Designing a nanobody against a DUF3539 family protein

The target is a DUF3539 family protein from Cyanobacteriota: MSNEIYLNHPTFGLLYQICFLDDNQEIFTTLYAQRLFFLVKTTPNNTQFEPITRADAKLLIENRLRFLRRAGDFRAYDVLAKLHKSTF

The starting nanobody, numbered sequentially rather than by an antibody scheme, is: EVQLVESGGGVVQPGGSLRLSCAASGFTFSVYNMYWYRQAAGIERELIASIFARGLTWYVDSVKGRFTISRDNSENTMYLQMNSLRAEDTGLYYCAAIDAVEYDGEPYWGQGTLVTVSS

Co-folded model of the target and the binder:
Amino acid sequence: MSNEIYLNHPTFGLLYQICFLDDNQEIFTTLYAQRLFFLVKTTPNNTQFEPITRADAKLLIENRLRFLRRAGDFRAYDVLAKLHKSTF
Amino acid sequence: EVQLVESGGGVVQPGGSLRLSCAASGFTFSVYNMYWYRQAAGIERELIASIFARGLTWYVDSVKGRFTISRDNSENTMYLQMNSLRAEDTGLYYCAAIDAVEYDGEPYWGQGTLVTVSS
Repeated sequence: MSNEIYLNHPTFGLLYQICFLDDNQEIFTTLYAQRLFFLVKTTPNNTQFEPITRADAKLLIENRLRFLRRAGDFRAYDVLAKLHKSTF
Repeated sequence: EVQLVESGGGVVQPGGSLRLSCAASGFTFSVYNMYWYRQAAGIERELIASIFARGLTWYVDSVKGRFTISRDNSENTMYLQMNSLRAEDTGLYYCAAIDAVEYDGEPYWGQGTLVTVSS
């Protein structure tokens, strides 16, 4: 099985993780025809779902790609770059 | 008519602090995602911080831990608290707003406020 990570949203059902950001924040998306995007922050007490636009998701992921390249994490960079290309 | 008006820019010494404000009008502030961008001379405008309609925030690595974005929906105002300022923080600071419910919305922009960090 792949390293795919999923969360259940109370309204939208199953969400798929695109990437981890700093500060316990992650980007998730839906799997159906119109892709919705969420910035998700997990704390010990709850999980917060912030709807974000497609443009927001693209900008945050592109910023994460730049970070991974500068950090020399080329394996993580390549994985996220493929997801970026297929998603946007 | 949509308006975004930045204020609070000025000249400050390295290590100093400034607080920027973005006063918004002409739209329902509480349902918009809000952004700070900056532009140094000769460089493309870059996104440095976001605060989303439901309150989550995001920061670019170069400002993380030094800048704090916040919003006051009762005052239709977004803020950027900038601490431990460095010479490389010098630039024109813009606020921007995008309707959180639009899939591919175009941002509204302010005119910018100038921040100069020099001794």

Every structure and outcome here comes from computer prediction, and none has been measured.

What happens if the binder changes from F to K at position 52? In CDR2, F52 rests against the target's L39, E50, I52 and D56. The mutation is predicted to be severely damaging, and the model finds no reliable placement for the variant. A likely reason is that a flexible, charged lysine cannot replace a flat ring over the hydrophobic L39 and I52. The starting design remains the parent, the best design so far, on which each step builds.

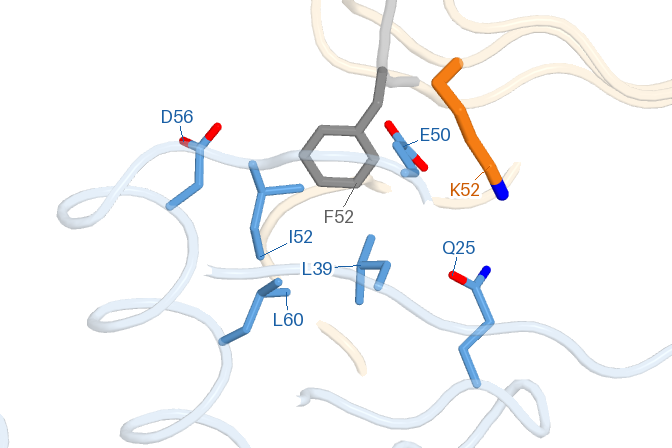
F to K at binder position 52, with the old side chain gray, the new one orange and target residues, including L39, E50, I52 and D56, blue. These views use one predicted model apiece and draw its polar contacts as dashes; the text follows the consensus of the predictions, so the two can differ.

How does Y to K at position 103 fare? The binder's Y103, in CDR3, lies against the target's R54. This variant underperforms the parent in silico by a wide margin and is dropped. There is no trustworthy complex to inspect, but an aromatic ring can stack against an arginine, whereas a lysine would bring a like charge toward it, which may explain the loss.

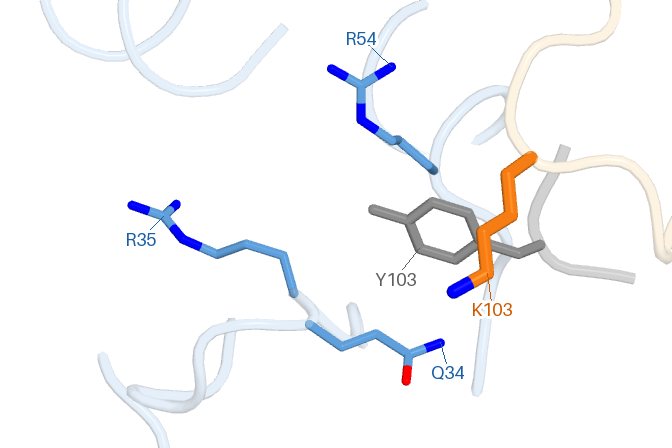
Y to K at binder position 103, beside the target's Q34, R35 and R54.

What does D to G at position 99 do? This CDR3 aspartate only grazes the target's T53. The change is predicted to be damaging, so D99 stays. Glycine makes the same marginal contact, leaving the result unexplained by the interface. Perhaps the aspartate helps hold the loop in shape.

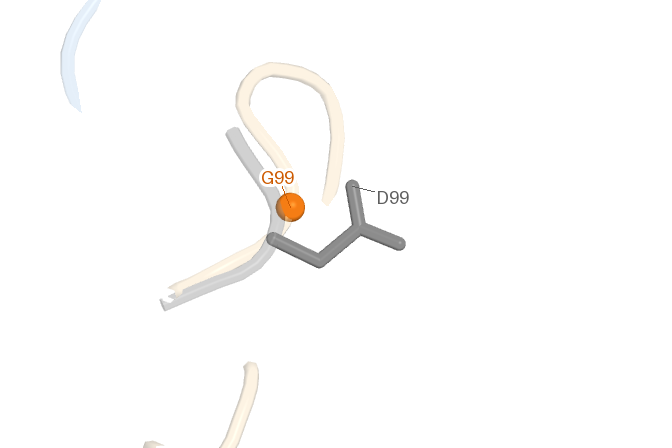
D to G at binder position 99, with no target residue near enough to show.

And what about D to S at position 99, replacing the same aspartate at the edge of the target's T53 with a small polar residue? In silico it underperforms badly, yields no dependable bound structure and is set aside. Since neither glycine nor serine substitutes for it, the aspartate's carboxylate may support the conformation of CDR3. The contacts do not show why serine costs more.

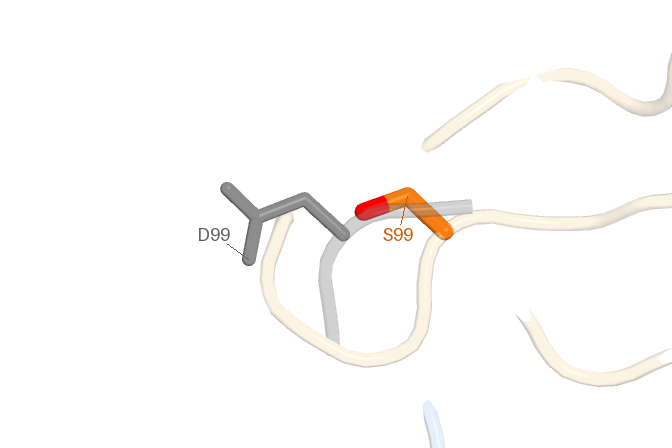
D to S at binder position 99, with no target residue in drawing range.

How does the design respond to F to I at position 52? A branched aliphatic side chain replaces the ring that meets the target's L39, E50, I52 and D56. The prediction is that this is highly damaging, and F52 is retained. The variant cannot be placed on the target with confidence. Hydrophobicity alone therefore seems insufficient here, and the reach and flat face of phenylalanine probably matter too.

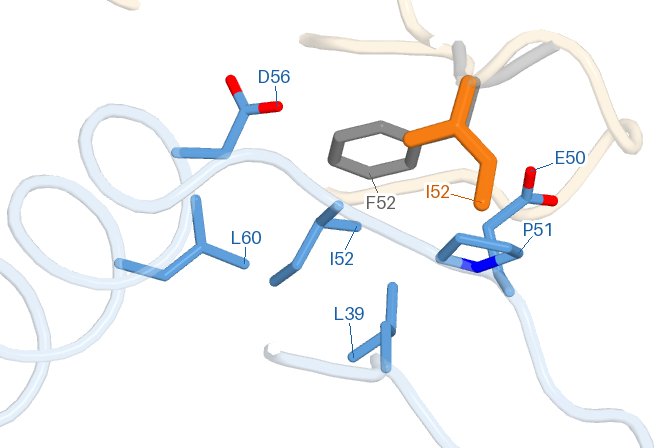
F to I at binder position 52, overlaid on the parent's pose near the target's L39, E50, I52 and D56.

What comes of E to D at position 102? The binder's E102, also in CDR3, just brushes the target's T53. The variant runs about level with the parent in silico and is not carried forward. D102 stays at the fringe of T53, while the backbone of the binder's A53 gains a hydrogen bond to the target's E50, with no evident benefit. Shortening a peripheral side chain while keeping its charge probably disturbs little.

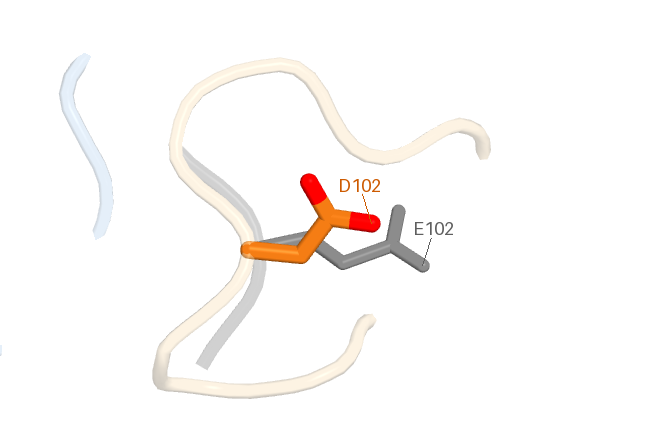
E to D at binder position 102, with no target residue close enough to appear.

What is the effect of L to T at position 56? In CDR2, L56 leans on the target's L39, K41, Q48 and E50, and its backbone hydrogen-bonds to E50. This variant outperforms the parent in silico and takes its place.

T56 concentrates on the target's E50, touching it and hydrogen-bonding to it. Elsewhere the binder's N33 settles against the target's D56, its framework E44 meets the target's R66, and its L47 backbone bonds to the target's N63. In exchange, the binder's F52 leaves D56 and the binder's R54 leaves E50. A small polar residue suits a neighbouring carboxylate, but the gain may owe as much to this wider resettling.

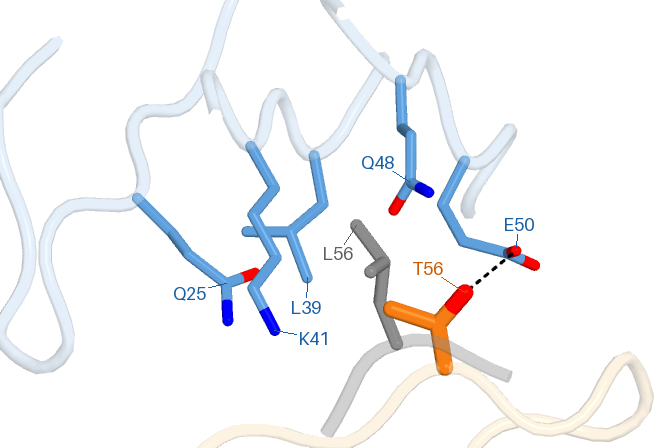
L to T at binder position 56, among the target's L39, K41, Q48 and E50.

How does W to Y at position 58 turn out? In the new parent, this CDR2 tryptophan lies across the target's L21, D22, D23 and Q25 and hydrogen-bonds to the backbone of D22. The mutation is predicted to be advantageous and joins T56 in the parent. Y58 keeps that bond and the contacts with L21, D22 and D23, and in this model touches the target's L60 instead of Q25. The smaller ring may fit better between the two leucines while still offering a hydrogen bond donor to the acidic loop.

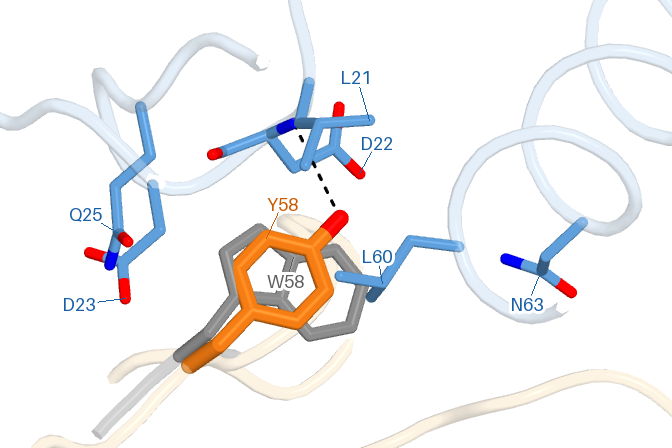
W to Y at binder position 58, with the target's L21, D22, D23, Q25 and L60.

What follows from I to V at position 98? The binder's I98, in CDR3, presses on A55, D56 and L59 of a target helix. The valine version outperforms the parent in silico, and this step is carried forward too. Of those partners, V98 keeps only D56, so added contact does not explain the gain. Trimming a carbon while keeping the branched shape may let the loop sit more comfortably against the helix.

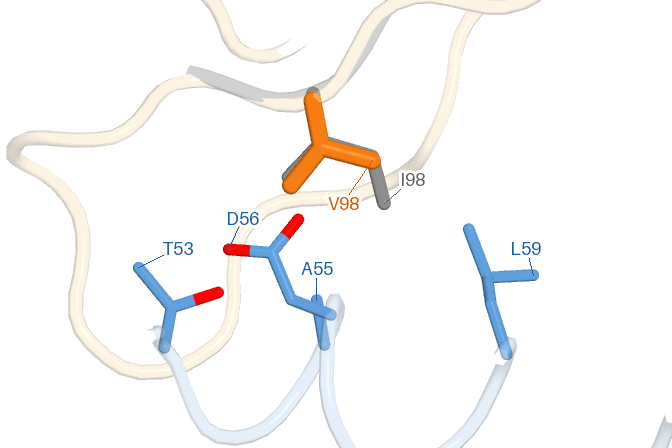
I to V at binder position 98, facing the target's T53, A55, D56 and L59.

What if T to L at position 56 now restores the original residue, giving up threonine's hydrogen bond to the target's E50? The reversal is predicted to be tolerated, with no clear change, and the parent keeps T56. Leucine again spreads over the target's L39, K41 and E50. Threonine's earlier advantage thus appears to depend on context: with Y58 and V98 in the binder, broader packing may serve as well as the polar contact.

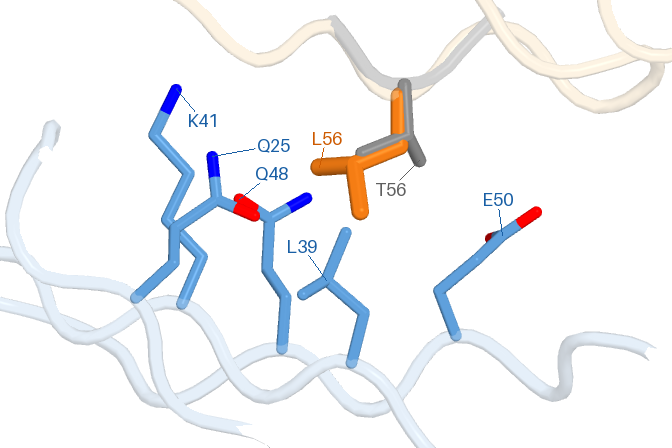
T to L at binder position 56, near the target's L39, K41, Q48 and E50.

Where does R to L at position 54 lead? The binder's R54, in CDR2, sits against the target's P51. The variant underperforms heavily in silico and is discarded. L54 touches the target's E50 and P51 and bonds to E50 through its backbone, but the whole nanobody shifts. The binder's Y35 and F52 gain packing against the target's D56, and its L47 against L59, while its N33, Y35 and E44 lose packing against the target's D56, L59 and R66 respectively. The arginine may help set the binder's orientation, perhaps through attraction to the nearby E50.

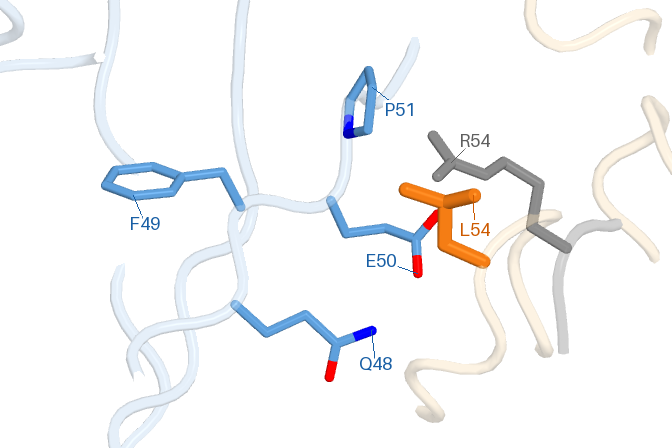
R to L at binder position 54, alongside the target's Q48, F49, E50 and P51.

What does T to R at position 57 bring? This CDR2 threonine uses its backbone to hydrogen-bond to the target's Q25. Arginine is predicted to be tolerated but offers no gain, so the parent is unchanged. R57 makes the same bond, and because that bond comes from the main chain, the side chain's identity probably matters little.

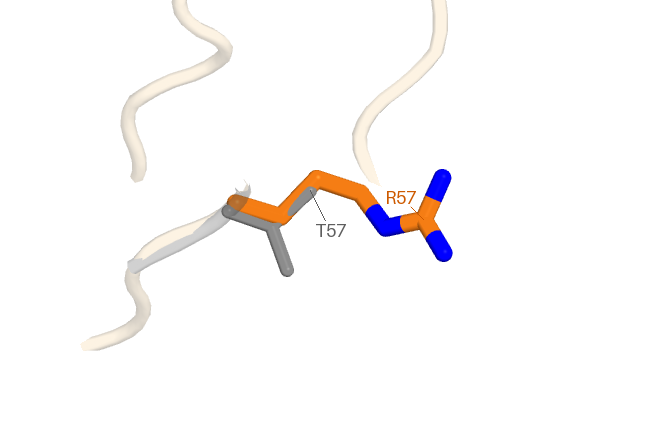
T to R at binder position 57, with no target residue near enough to be drawn.

How does F to R at position 52 compare with the parent, in which the ring covers the target's L39, E50 and I52? It underperforms by a large margin in silico, and F52 stays. R52 still touches L39 and forms salt bridges with the target's E50 and D56, but it loses I52. The binder's N33 also stops packing against D56, and its Y58 parts from the target's L60. Together with lysine and isoleucine, this suggests that the site needs the ring's shape and nonpolar surface, a loss that salt bridges do not repay.

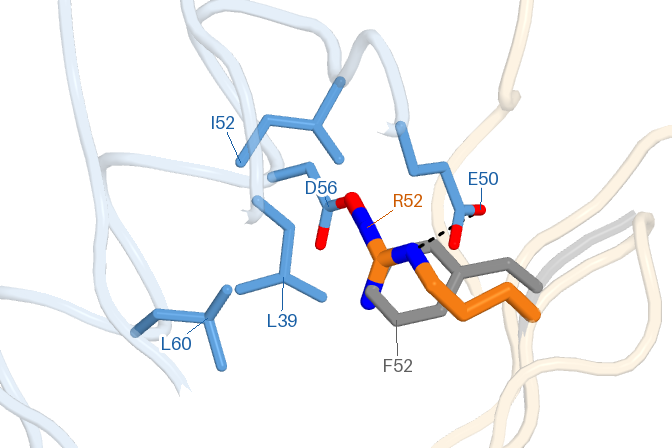
F to R at binder position 52, amid the target's L39, E50, I52, D56 and L60.

What results from Y to A at position 58? In the current parent, Y58 contacts the target's L21, D22, D23, Q25 and L60 and bonds to the D22 backbone. Alanine is predicted to be damaging and is not kept. It scarcely reaches D23 and Q25, and the binder's neighbouring T57 loses its bond to Q25. The binder's V98 and W109 pick up contacts with the target's A55 and L59, but these apparently cannot make up for the space the ring leaves empty.

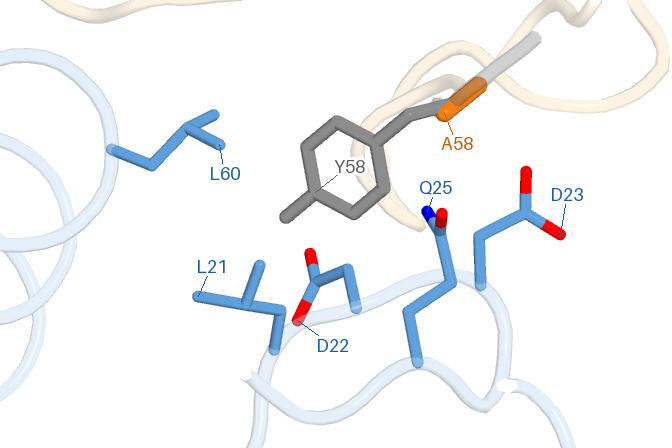
Y to A at binder position 58, opposite the target's L21, D22, D23, Q25 and L60.

What about Y to D at position 59? The backbone of this CDR2 tyrosine hydrogen-bonds to the target's D23. The variant underperforms in silico, so Y59 remains. D59 loses the bond and only skims the target's D22 and D23. Repulsion between the new carboxylate and those aspartates is a plausible cause, suggesting that even a backbone contact can depend on side-chain charge.

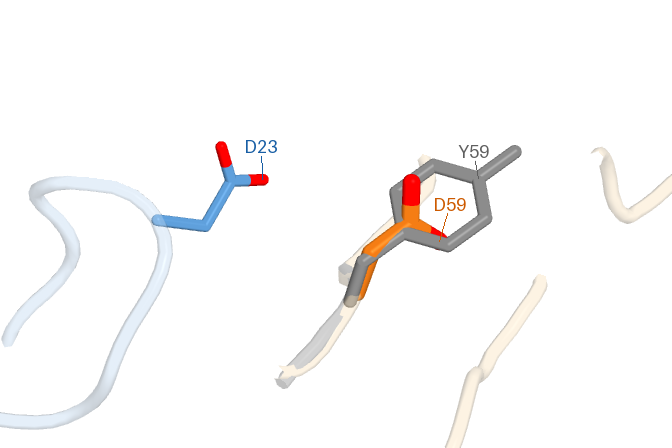
Y to D at binder position 59, next to the target's D23.

How does Y to N at position 58 play out? A small amide replaces the ring that spans the target's L21, D22, D23, Q25 and L60. This mutation is predicted to be damaging, and the parent keeps Y58. N58 touches and hydrogen-bonds to Q25 alone, and the binder's T57 and Y59 lose their backbone bonds to the target's Q25 and D23. As with alanine, the missing ring seems to loosen the neighbouring stretch of CDR2.

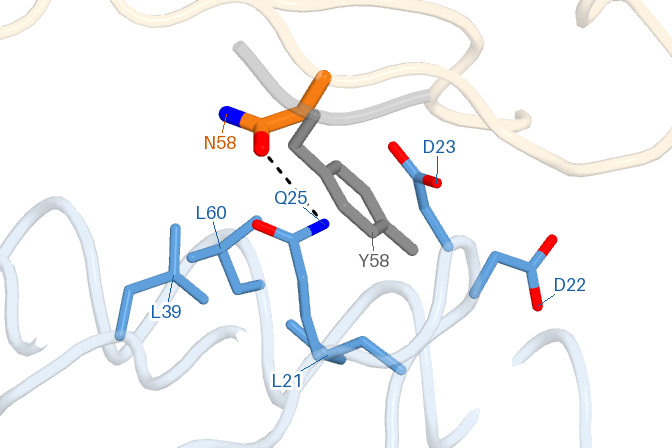
Y to N at binder position 58, with target residues including L21, D22, D23, Q25 and L60.

The best design overall carries L to T at position 56, W to Y at position 58 and I to V at position 98. It far outperforms the starting nanobody in silico, and its interface is predicted with confidence.

Its sequence is: EVQLVESGGGVVQPGGSLRLSCAASGFTFSVYNMYWYRQAAGIERELIASIFARGTTYYVDSVKGRFTISRDNSENTMYLQMNSLRAEDTGLYYCAAVDAVEYDGEPYWGQGTLVTVSS

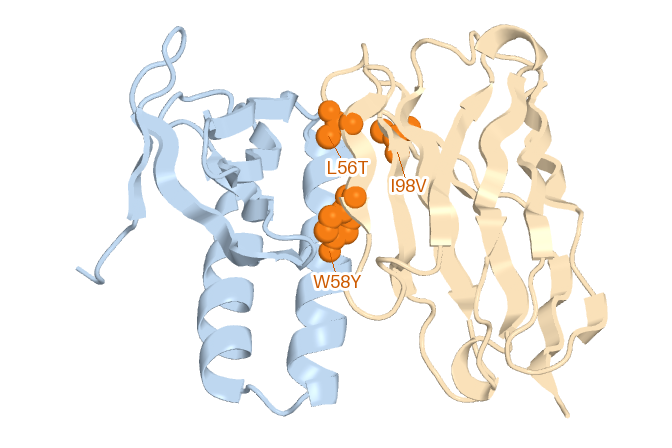
The whole final complex, with the target pale blue, the binder pale orange and the side chains that differ from the start as orange spheres.

Against this target, the predictions favor a binder anchored by aromatic side chains: phenylalanine at 52 over the target's L39, E50 and I52, tyrosine at 58 between the target's L21 to Q25 segment and L60, and tyrosine at 103 against the target's R54. They also favor a compact valine at 98, arginine at 54 and aspartate at 99, though that aspartate hardly meets the target. Position 56 accepts threonine or leucine in the final setting, 57 threonine or arginine, and 102 either acidic residue. In the modelled complex, the binder's N33 and Y35 hydrogen-bond to the target's D56, and its framework lines the target helix from N63 to R70, but no step tests those positions.

The predictions argue against trading the anchoring rings for charged, aliphatic or small residues, even when new salt bridges or hydrogen bonds appear. They also disfavor leucine at 54, glycine or serine at 99, and aspartate at 59 beside the target's acidic D22 and D23.